The starting design is an antibody Fv that sits on the FAD assembly factor SdhE, covering a loop and the helices beside it. All structures and outcomes here are model predictions, not experimental findings.

Target: MNDDSSAAAAQRKRLYWHSRRGMWELDLLLIPFLEARYDDLEASDQAAFRALLEEEDQDLFAWMMRREWPEDPERRRIVQMIVEHAESTDNDSRRAL

Starting design: VH: QVQLQQSGPRLVRPSQTLSLTCAISGDSVSNSEVYWSWIRQSPSRGLEWLGRTYYRGRWSNEYAVSVKSRITVNPDTSRNQFTLQLNSVTPEDTALYYCARRPFRPDPRSSDYWGQGTLVTVSS VL: QSALTQPASVSGSPGQSITISCTGTSSDVVYLDIVTWYQQHPDKAPKVLLYYADERPSGVSSRFSGSKSGNTASLTISGLQAEDQADYHCSSPTRSFRLVFGGGTKLTVL

Structure prediction before any mutation:
């Protein structure tokens, strides 16, 4: 499973940099999804994730904050996967009030 | 230079509504690049984020789970301020309350501006 | 109750380096480069020292530096000075778009 290919490593580094938008809410969702799930996605979902990174931050913000959903089915699918990943790993029940 | 000036009562009776105001100078409450937040601090709970309001194409809010049923944070564009209302207070709501300006994107010059703080005591 | 754990106190002598830790109870809170560090002197509002774990705002001394490893972010203060005596807080957003703070660390300069 360890890809020693410098091309594969360079691609992951570029994806990481494109996933880091400099907005806390976006970085908190995009980066953990990339690190935990991207390599195990089917190729079409990987392509959808890469295409999602080309969207403007205003649209990404609205989708990740669950204010809106993309109209495009491929965008909606990958956004739903990202949001579901974040919800499955968040444990607000342990937080003191 | 951005400045946040807080006002509101320092003593509130249990079951009443705590209301605080944060007046903004040097920026607009409609600035689409910042959050307007309320945070409180007490010896027993430390710093506790309560909620925020912000404008990005439309007005939005997020509230801490612990206060979500009792809290409202509202902008006031005509007075360039935002407010906190916390209903049905108990002595556990006694704290030092801060308003804060927090950018969506961190800024090398400073990521936060905070008000001076208002100590609110809830007792009969 | 906080998803971020800090030591309650740390002490050091002038000129020493000290480190304050901030450990996530969930790896998803801290393993990102989004931890913010605050300094708070008595009777004053918190001020940002570092954001994104290791970036300094303008006007913050280079004596303050940060790092992250696994679920732990660290604030290091080198060349400790008397005015560094204060409370230090870490914070991180959660994936439900709420902000959490650590319990705070009181730094005493001996």
């Amino acid at each position: 499973m360890n890809d020693d290919s410098s091309a594969a490593a360079a691609q992951r580094k570029r994806l990481y940099w494109h996933s880091r938008r400099g907005m806390w809410e976006l970085d908190l969702l995009l980066i953990p999804f990339l690190e935990a799930r991207y390599d195990d996605l089917e190729a079409s979902d990987q392509a959808a994730f890469r295409a999602l990174l080309e969207e403007e931050d205003q649209d990404l913000f609205a989708w990740m904050m669950r204010r809106e959903w993309p109209e495009d089915p491929e965008r909606r699918r990958i956004v739903q996967m990202i949001v579901e990943h974040a919800e499955s790993t968040d444990n607000d029940s342990r937080r003191a009030l | 230079q951005v400045q946040l000036q807080q006002s509101g009562p320092r003593l509130v009776r249990p079951s009443q509504t705590l209301s605080l105001t944060c007046a903004i100078s040097g920026d607009s409450v409609s600035n689409s690049e910042v959050y307007w937040s309320w945070i409180r601090q007490s010896p027993s709970r430390g710093l506790e984020w309560l909620g925020r309001t912000y404008y990005r194409g439309r007005w939005s809010n997020e509230y801490a789970v612990s206060v979500k049923s009792r809290i409202t944070v509202n902008p006031d564009t005509s007075r360039n301020q935002f407010t906190l209302q916390l209903n049905s207070v108990t002595p556990e709501d006694t704290a030092l309350y801060y308003c804060a300006r927090r950018p969506f994107r961190p800024d090398p010059r400073s990521s936060d501006y905070w008000g001076q703080g208002t100590l609110v005591t809830v007792s009969s | 109750q906080s998803a971020l754990t800090q030591p309650a106190s740390v002490s050091g002598s002038p000129g020493q380096s000290i480190t304050i830790s901030c450990t996530g109870t969930s790896s998803d809170v801290v393993y990102l480069d989004i931890v913010t560090w605050y300094q708070q002197h008595p009777d004053k509002a918190p001020k940002v020292l570092l954001y994104y774990a290791d970036e300094r705002p303008s006007g913050v001394s280079s004596r303050f530096s940060g790092s992250k490893s696994g679920n732990t972010a660290s604030l290091t203060i080198s060349g400790l000075q008397a005015e560094d005596q204060a409370d230090y807080h870490c914070s991180s957003p959660t994936r439900s778009f709420r902000l959490v703070f650590g319990g705070g660390t009181k730094l005493t300069v001996l």

Heavy- and light-chain residues carry the prefixes H: and L:, and unprefixed residues belong to SdhE. Numbering is sequential along each chain, not by an antibody scheme.

The site centres on Arg20 through Leu29. CDR-H3 lies against Met23 and Trp24, CDR-L3 covers Trp24, Leu28 and Leu29, and L:Tyr52 hydrogen-bonds to Asp27. Glu25 is held by H:Tyr35 and a salt bridge from H:Arg52. To one side, CDR-H2 meets Phe61 and Arg67.

## Mutant 1: H:S60Y + H:P106F + L:R95Y

H:Ser60 grazes Arg67, H:Pro106 just reaches Gly22, and L:Arg95 in CDR-L3 hydrogen-bonds to Thr89. The mutant outperforms the starting design in silico and becomes the current lead.

H:Tyr60 rests against Arg67, H:Phe106 makes a backbone-to-backbone hydrogen bond with Gly22, and L:Tyr95 spans Leu28, Thr89 and Asp90. The tyrosine rings probably bury more surface, though no mutation can be credited alone.

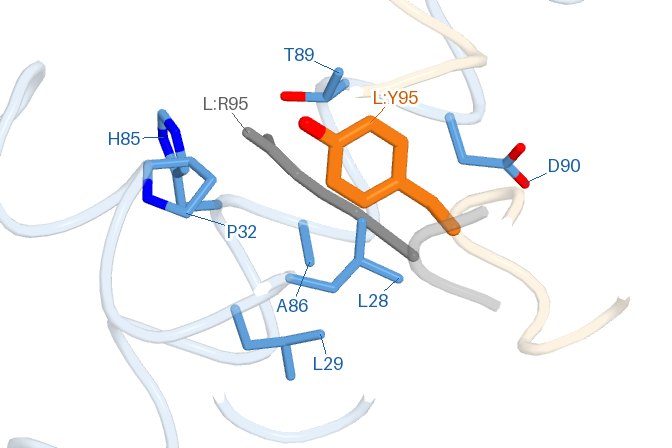
L:R95Y near Leu28, Thr89 and Asp90, with the old side chain gray, the new one orange and target residues blue. These views use one predicted model apiece and draw its polar contacts as dashes; only those that persist from model to model count as bonds in the text.

## Mutant 2: H:R102M + L:V29E + L:Y52E

In the current lead, H:Arg102 has no lasting target contact and L:Val29 touches Ser93. L:Tyr52 in CDR-L2 lies against Arg20 and hydrogen-bonds to Asp27 and the Gly22 backbone. The mutations are predicted to destabilize the complex severely.

No reliable pose emerges. Replacing the tyrosine ring with a carboxylate beside the acidic Asp27 is a plausible cause.

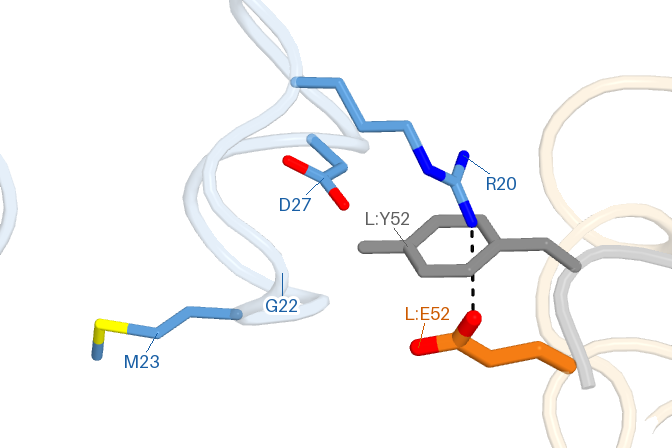
L:Y52E with Arg20, Gly22 and Asp27.

## Mutant 3: H:R102Y + L:I34V + L:F97Y

H:Arg102 lacks a steady partner, L:Ile34 touches Trp24, and L:Phe97 in CDR-L3 nestles among Trp24, Glu25, Leu28, Leu29 and Met65. This set is expected to reduce affinity sharply.

The antibody cannot be placed with confidence. The largely nonpolar patch may resist an added hydroxyl, but the other mutations could also be responsible.

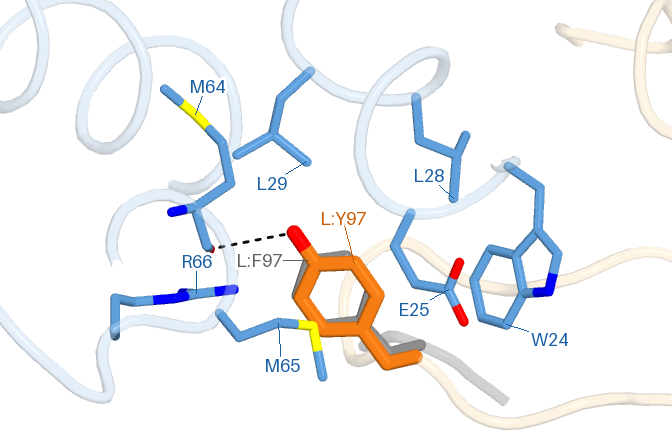
L:F97Y among Trp24, Leu28, Leu29 and Met65.

## Mutant 4: H:R102F + L:I34V + L:F97V

The same positions change, now with valine replacing the L:Phe97 ring that covers Leu28, Leu29 and Met65. In silico, the mutant underperforms the current lead by a wide margin.

Its pose is also uncertain. Valine may underfill the patch, although this mutant and the previous one share both L:I34V and the loss of H:Arg102.

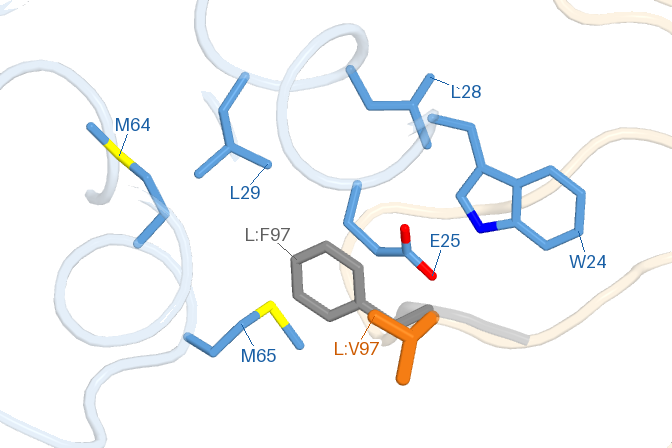
L:F97V with Leu28, Leu29 and Met65.

## Mutant 5: H:Y54F + L:F97V

H:Tyr54 in CDR-H2 touches Phe61 and hydrogen-bonds to Arg67, while L:Phe97 occupies the patch around Leu29. The pair is predicted to destabilize the complex.

The pose shifts. H:Phe54 keeps Phe61 but cannot make the hydrogen bond, the H:Glu62 salt bridge to Arg67 breaks, and L:Val97 holds no steady contact. Valine seems too short, and the missing hydroxyl may add to the cost.

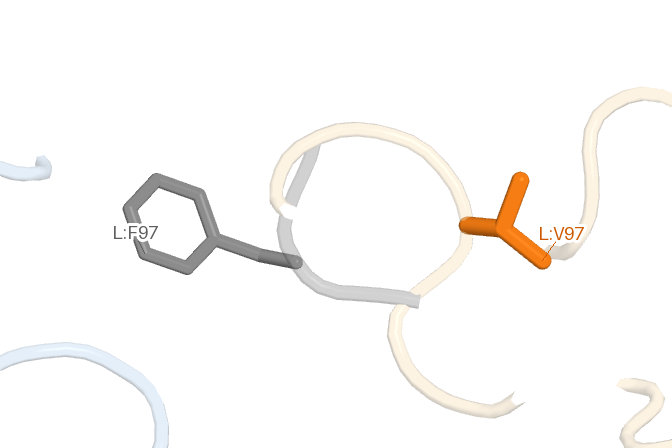
L:F97V, with the old binder laid onto the new pose.

## Mutant 6: H:Y60Q + L:R98L

H:Tyr60 leans on Arg67, and L:Arg98 brushes Trp24. Changing both is expected to reduce affinity.

H:Gln60 keeps Arg67 and adds a hydrogen bond to it, L:Leu98 still only brushes Trp24, and L:Tyr31 leaves Ile31. These contacts do not clearly explain the loss.

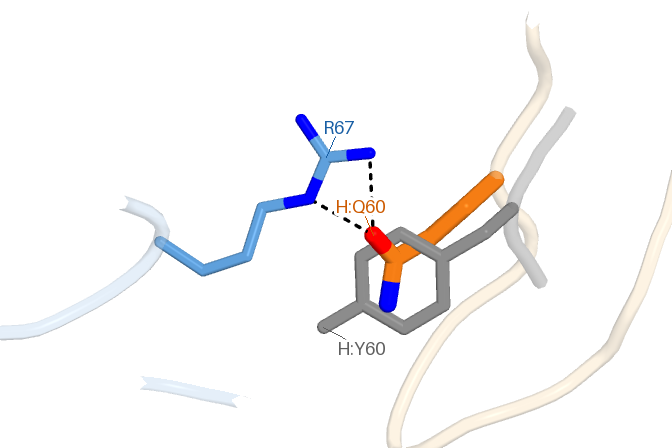
H:Y60Q beside Arg67.

## Mutant 7: H:Y35L + L:D28T + L:Y95W

H:Tyr35 hydrogen-bonds to Glu25, L:Asp28 touches Thr89, and L:Tyr95 covers Leu28, Thr89 and Asp90. Predicted affinity is about unchanged, so the current lead stays.

H:Leu35 loses the hydrogen bond and L:Thr28 disengages, while L:Trp95 meets Leu28, Pro32 and Asp90. Either the lost contacts matter little or the larger ring compensates.

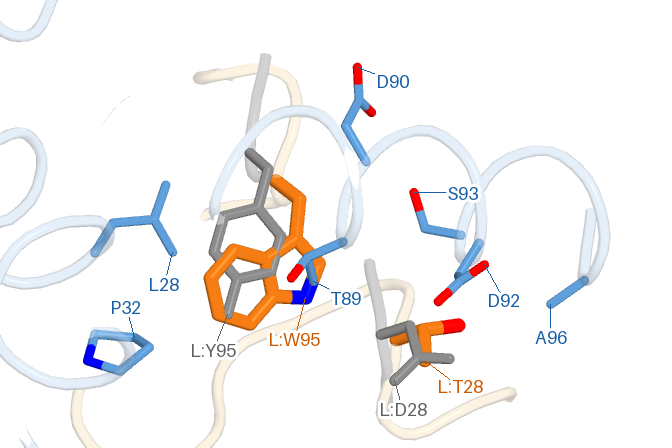
L:Y95W + L:D28T with Leu28, Pro32, Thr89 and Asp90.

## Mutant 8: L:P93M + L:L99W

In CDR-L3, L:Pro93 contacts Trp24 and Leu28, and L:Leu99 also touches Trp24. The mutations are predicted to stabilize the complex, and both join the current lead.

L:Met93 extends its reach to Glu25, and L:Trp99 stays on Trp24. Trp24 loses L:Phe97 but gains L:Tyr52 and hydrogen bonds with the backbone of H:Pro103 and H:Phe104. The larger side chains may seat it more snugly between the chains.

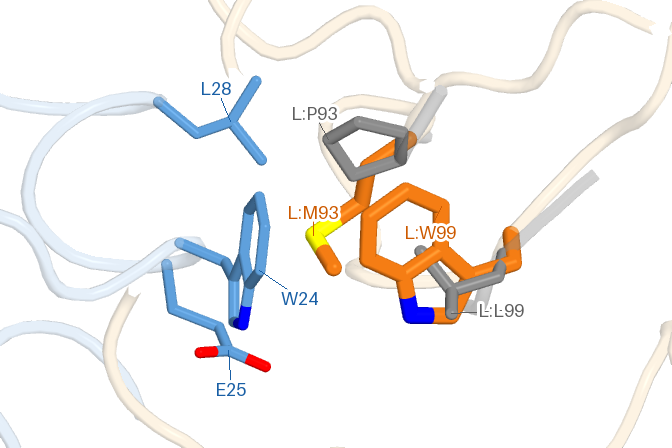
L:P93M + L:L99W with Trp24, Glu25 and Leu28.

## Mutant 9: L:Y31W + L:Y95I

L:Tyr31 now has no persistent contact, whereas L:Tyr95 stretches across Leu28, Pro32, Ala86, Thr89 and Asp90. This mutant greatly underperforms in silico.

There is no dependable pose to inspect. A branched isoleucine probably cannot cover that broad surface as a ring does, and the added tryptophan may crowd CDR-L1.

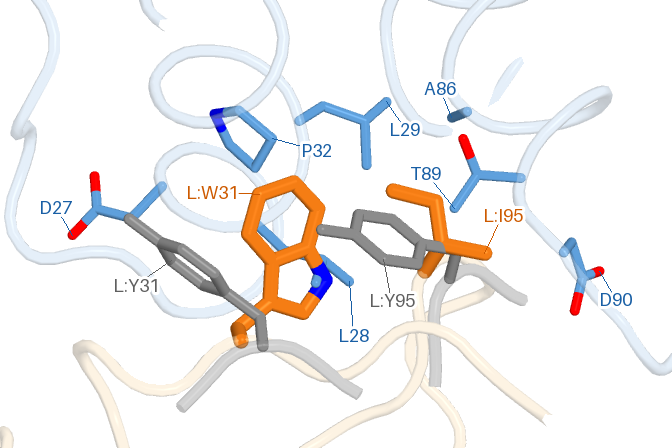
L:Y95I + L:Y31W laid onto the earlier pose, with Leu28, Pro32 and Thr89.

## Mutant 10: H:Y60S + H:F104L + L:W99L

H:Tyr60 touches Arg67 and L:Trp99 touches Trp24. H:Phe104 in CDR-H3 rests on Met23, its backbone bonded to Trp24. The mutant roughly ties the current lead in silico and is not kept.

H:Ser60 hydrogen-bonds to Arg67, H:Leu104 retains Met23, and L:Leu99 loses steady contact. Neither reverted ring appears essential, though a new salt bridge from H:Arg102 to Glu25 may mask a cost.

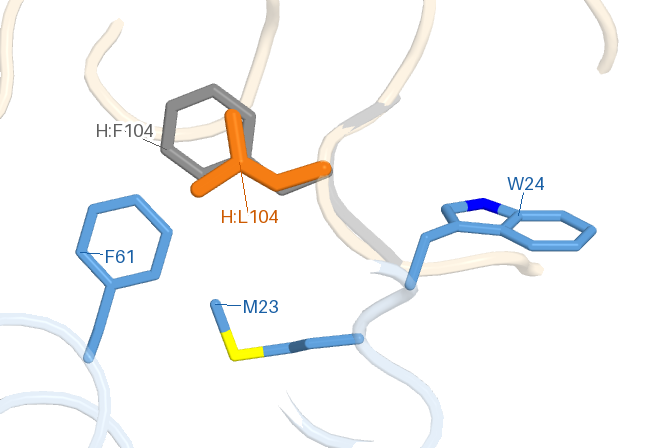
H:F104L with Met23, Trp24 and Phe61.

## Mutant 11: L:S27G + L:Y52N + L:S96D

L:Ser27 has no steady partner, and L:Ser96 skims Asp90 and Asp92. L:Tyr52 lies along Arg20, Gly22 and Trp24 and hydrogen-bonds to Asp27. A large reduction in affinity is expected.

The prediction settles on no clear pose. Asparagine may be too small to replace the ring, and L:Asp96 would bring negative charge near the target's aspartates.

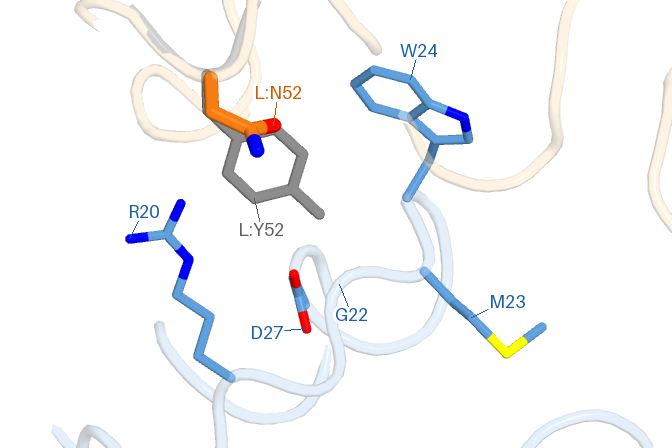
L:Y52N laid onto the earlier pose, with Arg20, Trp24 and Asp27.

## Mutant 12: H:Y60I + L:Y52M + L:S96G

These mutations replace the tyrosine on Arg67, the tyrosine bonded to Asp27 and the serine near Asp90, respectively. Together they are predicted to destabilize the complex strongly.

Placement is again unreliable. Methionine lacks both the ring and the hydrogen-bond donor of L:Tyr52, a likely cost, and glycine may loosen CDR-L3.

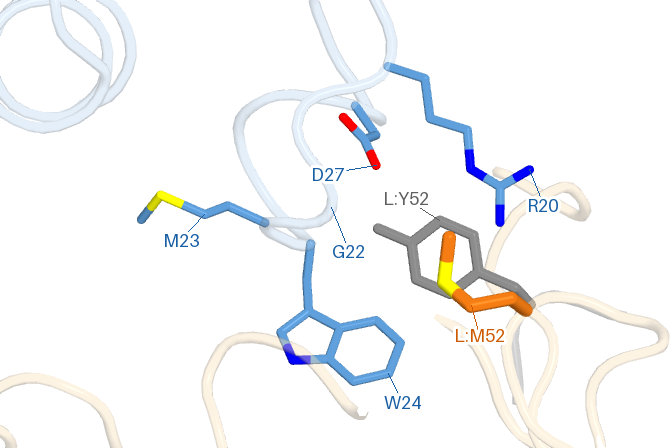
L:Y52M laid onto the earlier pose, with Arg20, Gly22 and Asp27.

## Mutant 13: H:F104N + L:I34L + L:M93L

H:Phe104 covers Met23, L:Ile34 meets Trp24, and L:Met93 touches Trp24, Glu25 and Leu28. The combination underperforms in silico.

Both leucines preserve the old contacts, but H:Asn104 only grazes Gly22, Met23 and Trp24. Since leucine is tolerated there in mutant 10, losing nonpolar cover over Met23 is a reasonable explanation.

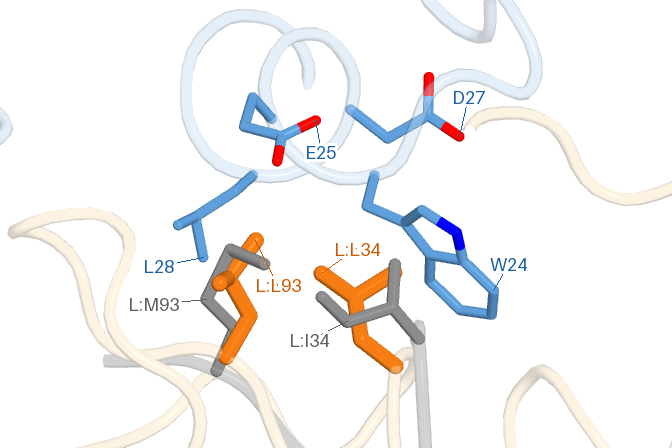
L:M93L + L:I34L with Trp24, Glu25 and Leu28.

## Mutant 14: L:T36Y + L:R98K

L:Thr36 makes marginal contact with Trp24, as L:Arg98 does with Asp92. The pair is expected to reduce affinity drastically.

No trustworthy pose results. Lysine preserves the positive charge, so suspicion falls on the bulky tyrosine, which may not fit beside Trp24.

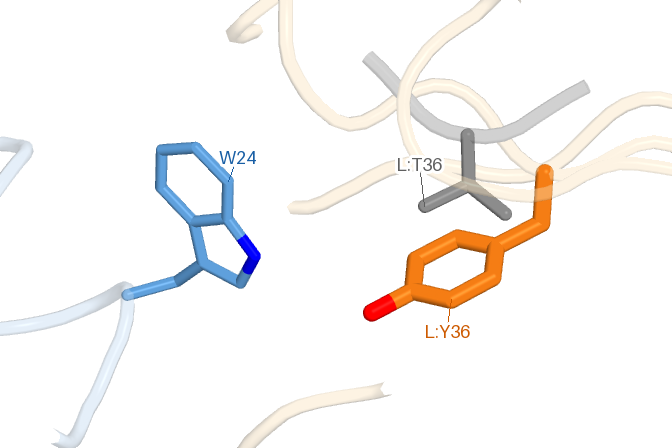
L:T36Y beside Trp24.

## Mutant 15: L:S27Q + L:Y52H

L:Ser27 is unengaged, while L:Tyr52 contacts Arg20, Gly22, Trp24 and Asp27. The complex is predicted to be about as stable as before, and the current lead stands.

L:His52 hydrogen-bonds to Arg20 and Asp27, and L:Gln27 just reaches Ser93. Unlike glutamate, asparagine or methionine, histidine offers an aromatic ring that can donate a hydrogen bond, which may explain its tolerance.

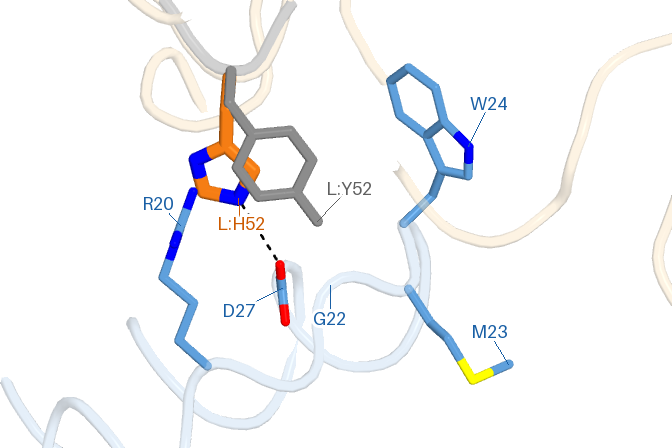
L:Y52H with Arg20, Trp24 and Asp27.

## Mutant 16: H:Y35R + H:R102Y + L:F97L

H:Tyr35 hydrogen-bonds to Glu25, H:Arg102 lightly touches Trp24, and L:Phe97 contacts Glu25, Leu28, Leu29 and Met65. In silico, this mutant underperforms the current lead.

H:Arg35 forms a salt bridge with Glu25, but H:Tyr102 finds no steady partner and L:Leu97 misses Leu28 and Leu29. The CDR-H3 backbone bonds to Trp24 also vanish. These losses apparently outweigh the new charge pairing.

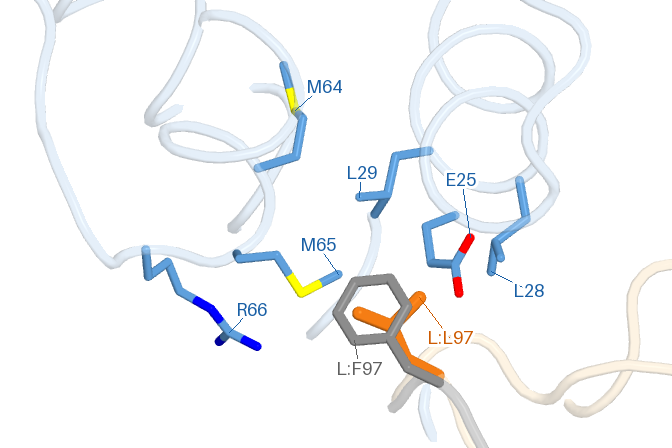
L:F97L with Glu25, Leu28, Leu29 and Met65.

## Mutant 17: H:P103F + L:D33Y

H:Pro103 bonds to Trp24 through its backbone, and L:Asp33 sits near the like-charged Glu35. Little change in affinity is expected, and neither mutation is kept.

H:Phe103 preserves the backbone bond, while L:Tyr33 hydrogen-bonds to Arg20 and touches Ile31. The contacts leave the lack of gain unexplained.

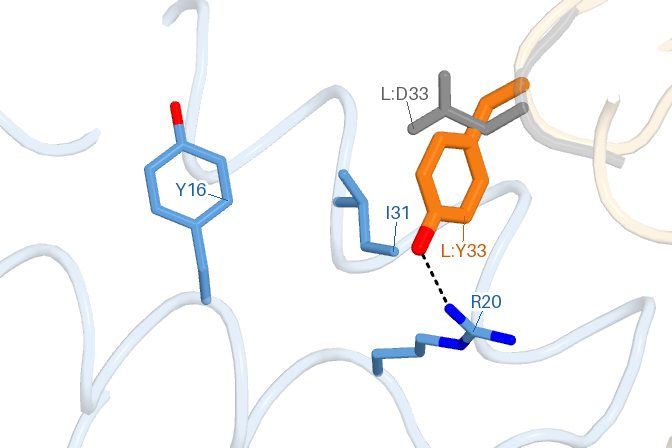
L:D33Y with Tyr16, Arg20 and Ile31.

## Mutant 18: H:R56F + L:D28K + L:V29N

H:Arg56 in CDR-H2 touches Phe61, while L:Asp28 and L:Val29 in CDR-L1 have no stable contacts. This set is expected to enhance affinity and becomes the current lead.

In a shifted pose, H:Phe56 fits among Met23, Asp57, Gln58 and Phe61. L:Lys28 makes a backbone hydrogen bond with Asn91, which L:Asn29 brushes. Arg67 loses its polar links to H:Tyr54 and H:Glu62. Broader aromatic packing plausibly outweighs that loss, although the mutations are not tested separately.

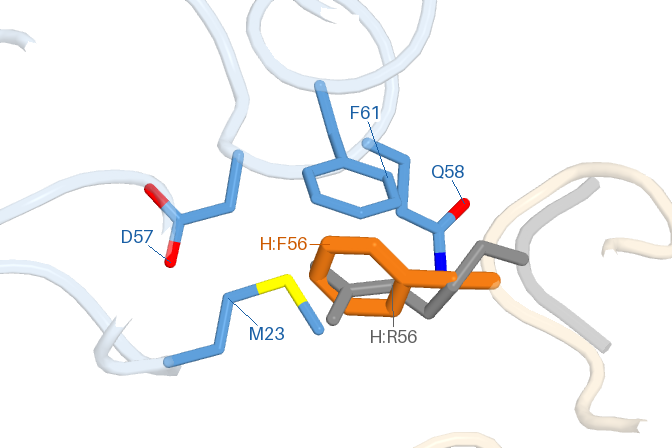
H:R56F with Met23, Asp57, Gln58 and Phe61, the old binder laid onto the new pose.

## What SdhE wants from a binder

Mutant 18 is the best design overall and far outperforms the start in silico. It carries H:R56F + H:S60Y + H:P106F + L:D28K + L:V29N + L:P93M + L:R95Y + L:L99W.

Final design: VH: QVQLQQSGPRLVRPSQTLSLTCAISGDSVSNSEVYWSWIRQSPSRGLEWLGRTYYFGRWYNEYAVSVKSRITVNPDTSRNQFTLQLNSVTPEDTALYYCARRPFRFDPRSSDYWGQGTLVTVSS VL: QSALTQPASVSGSPGQSITISCTGTSSKNVYLDIVTWYQQHPDKAPKVLLYYADERPSGVSSRFSGSKSGNTASLTISGLQAEDQADYHCSSMTYSFRWVFGGGTKLTVL

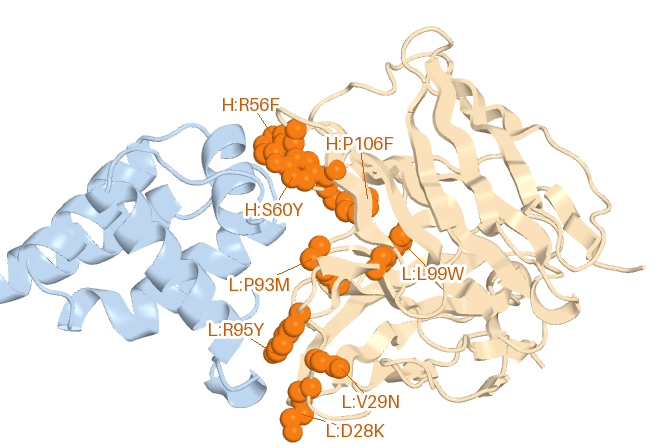
The final complex, with the target pale blue, the binder pale orange and side chains that differ from the start as orange spheres.

The predictions favor nonpolar cover over Met23, Trp24, Leu28, Leu29 and Phe61, with H:Arg52 paired to Glu25. Because every mutant combines mutations, the preferences at single positions are inferences.

On the light chain, they favor phenylalanine at L:97, a hydrogen-bonding ring such as tyrosine or histidine at L:52, and tyrosine or tryptophan at L:95. Methionine at L:93 does well, with its companion L:Trp99 apparently optional. On the heavy chain, they favor phenylalanine at H:56 and phenylalanine or leucine at H:104, both against Met23.

The predictions argue against shrinking or hydroxylating L:Phe97, removing the ring at L:52 or L:95, adding bulk at L:36, and placing acids near Asp27 or Asp90. H:Arg102 and L:Ile34 are best left alone, since every mutant that replaces either underperforms in silico. An added hydrogen bond or salt bridge does not reliably help, so preserving close nonpolar packing comes first.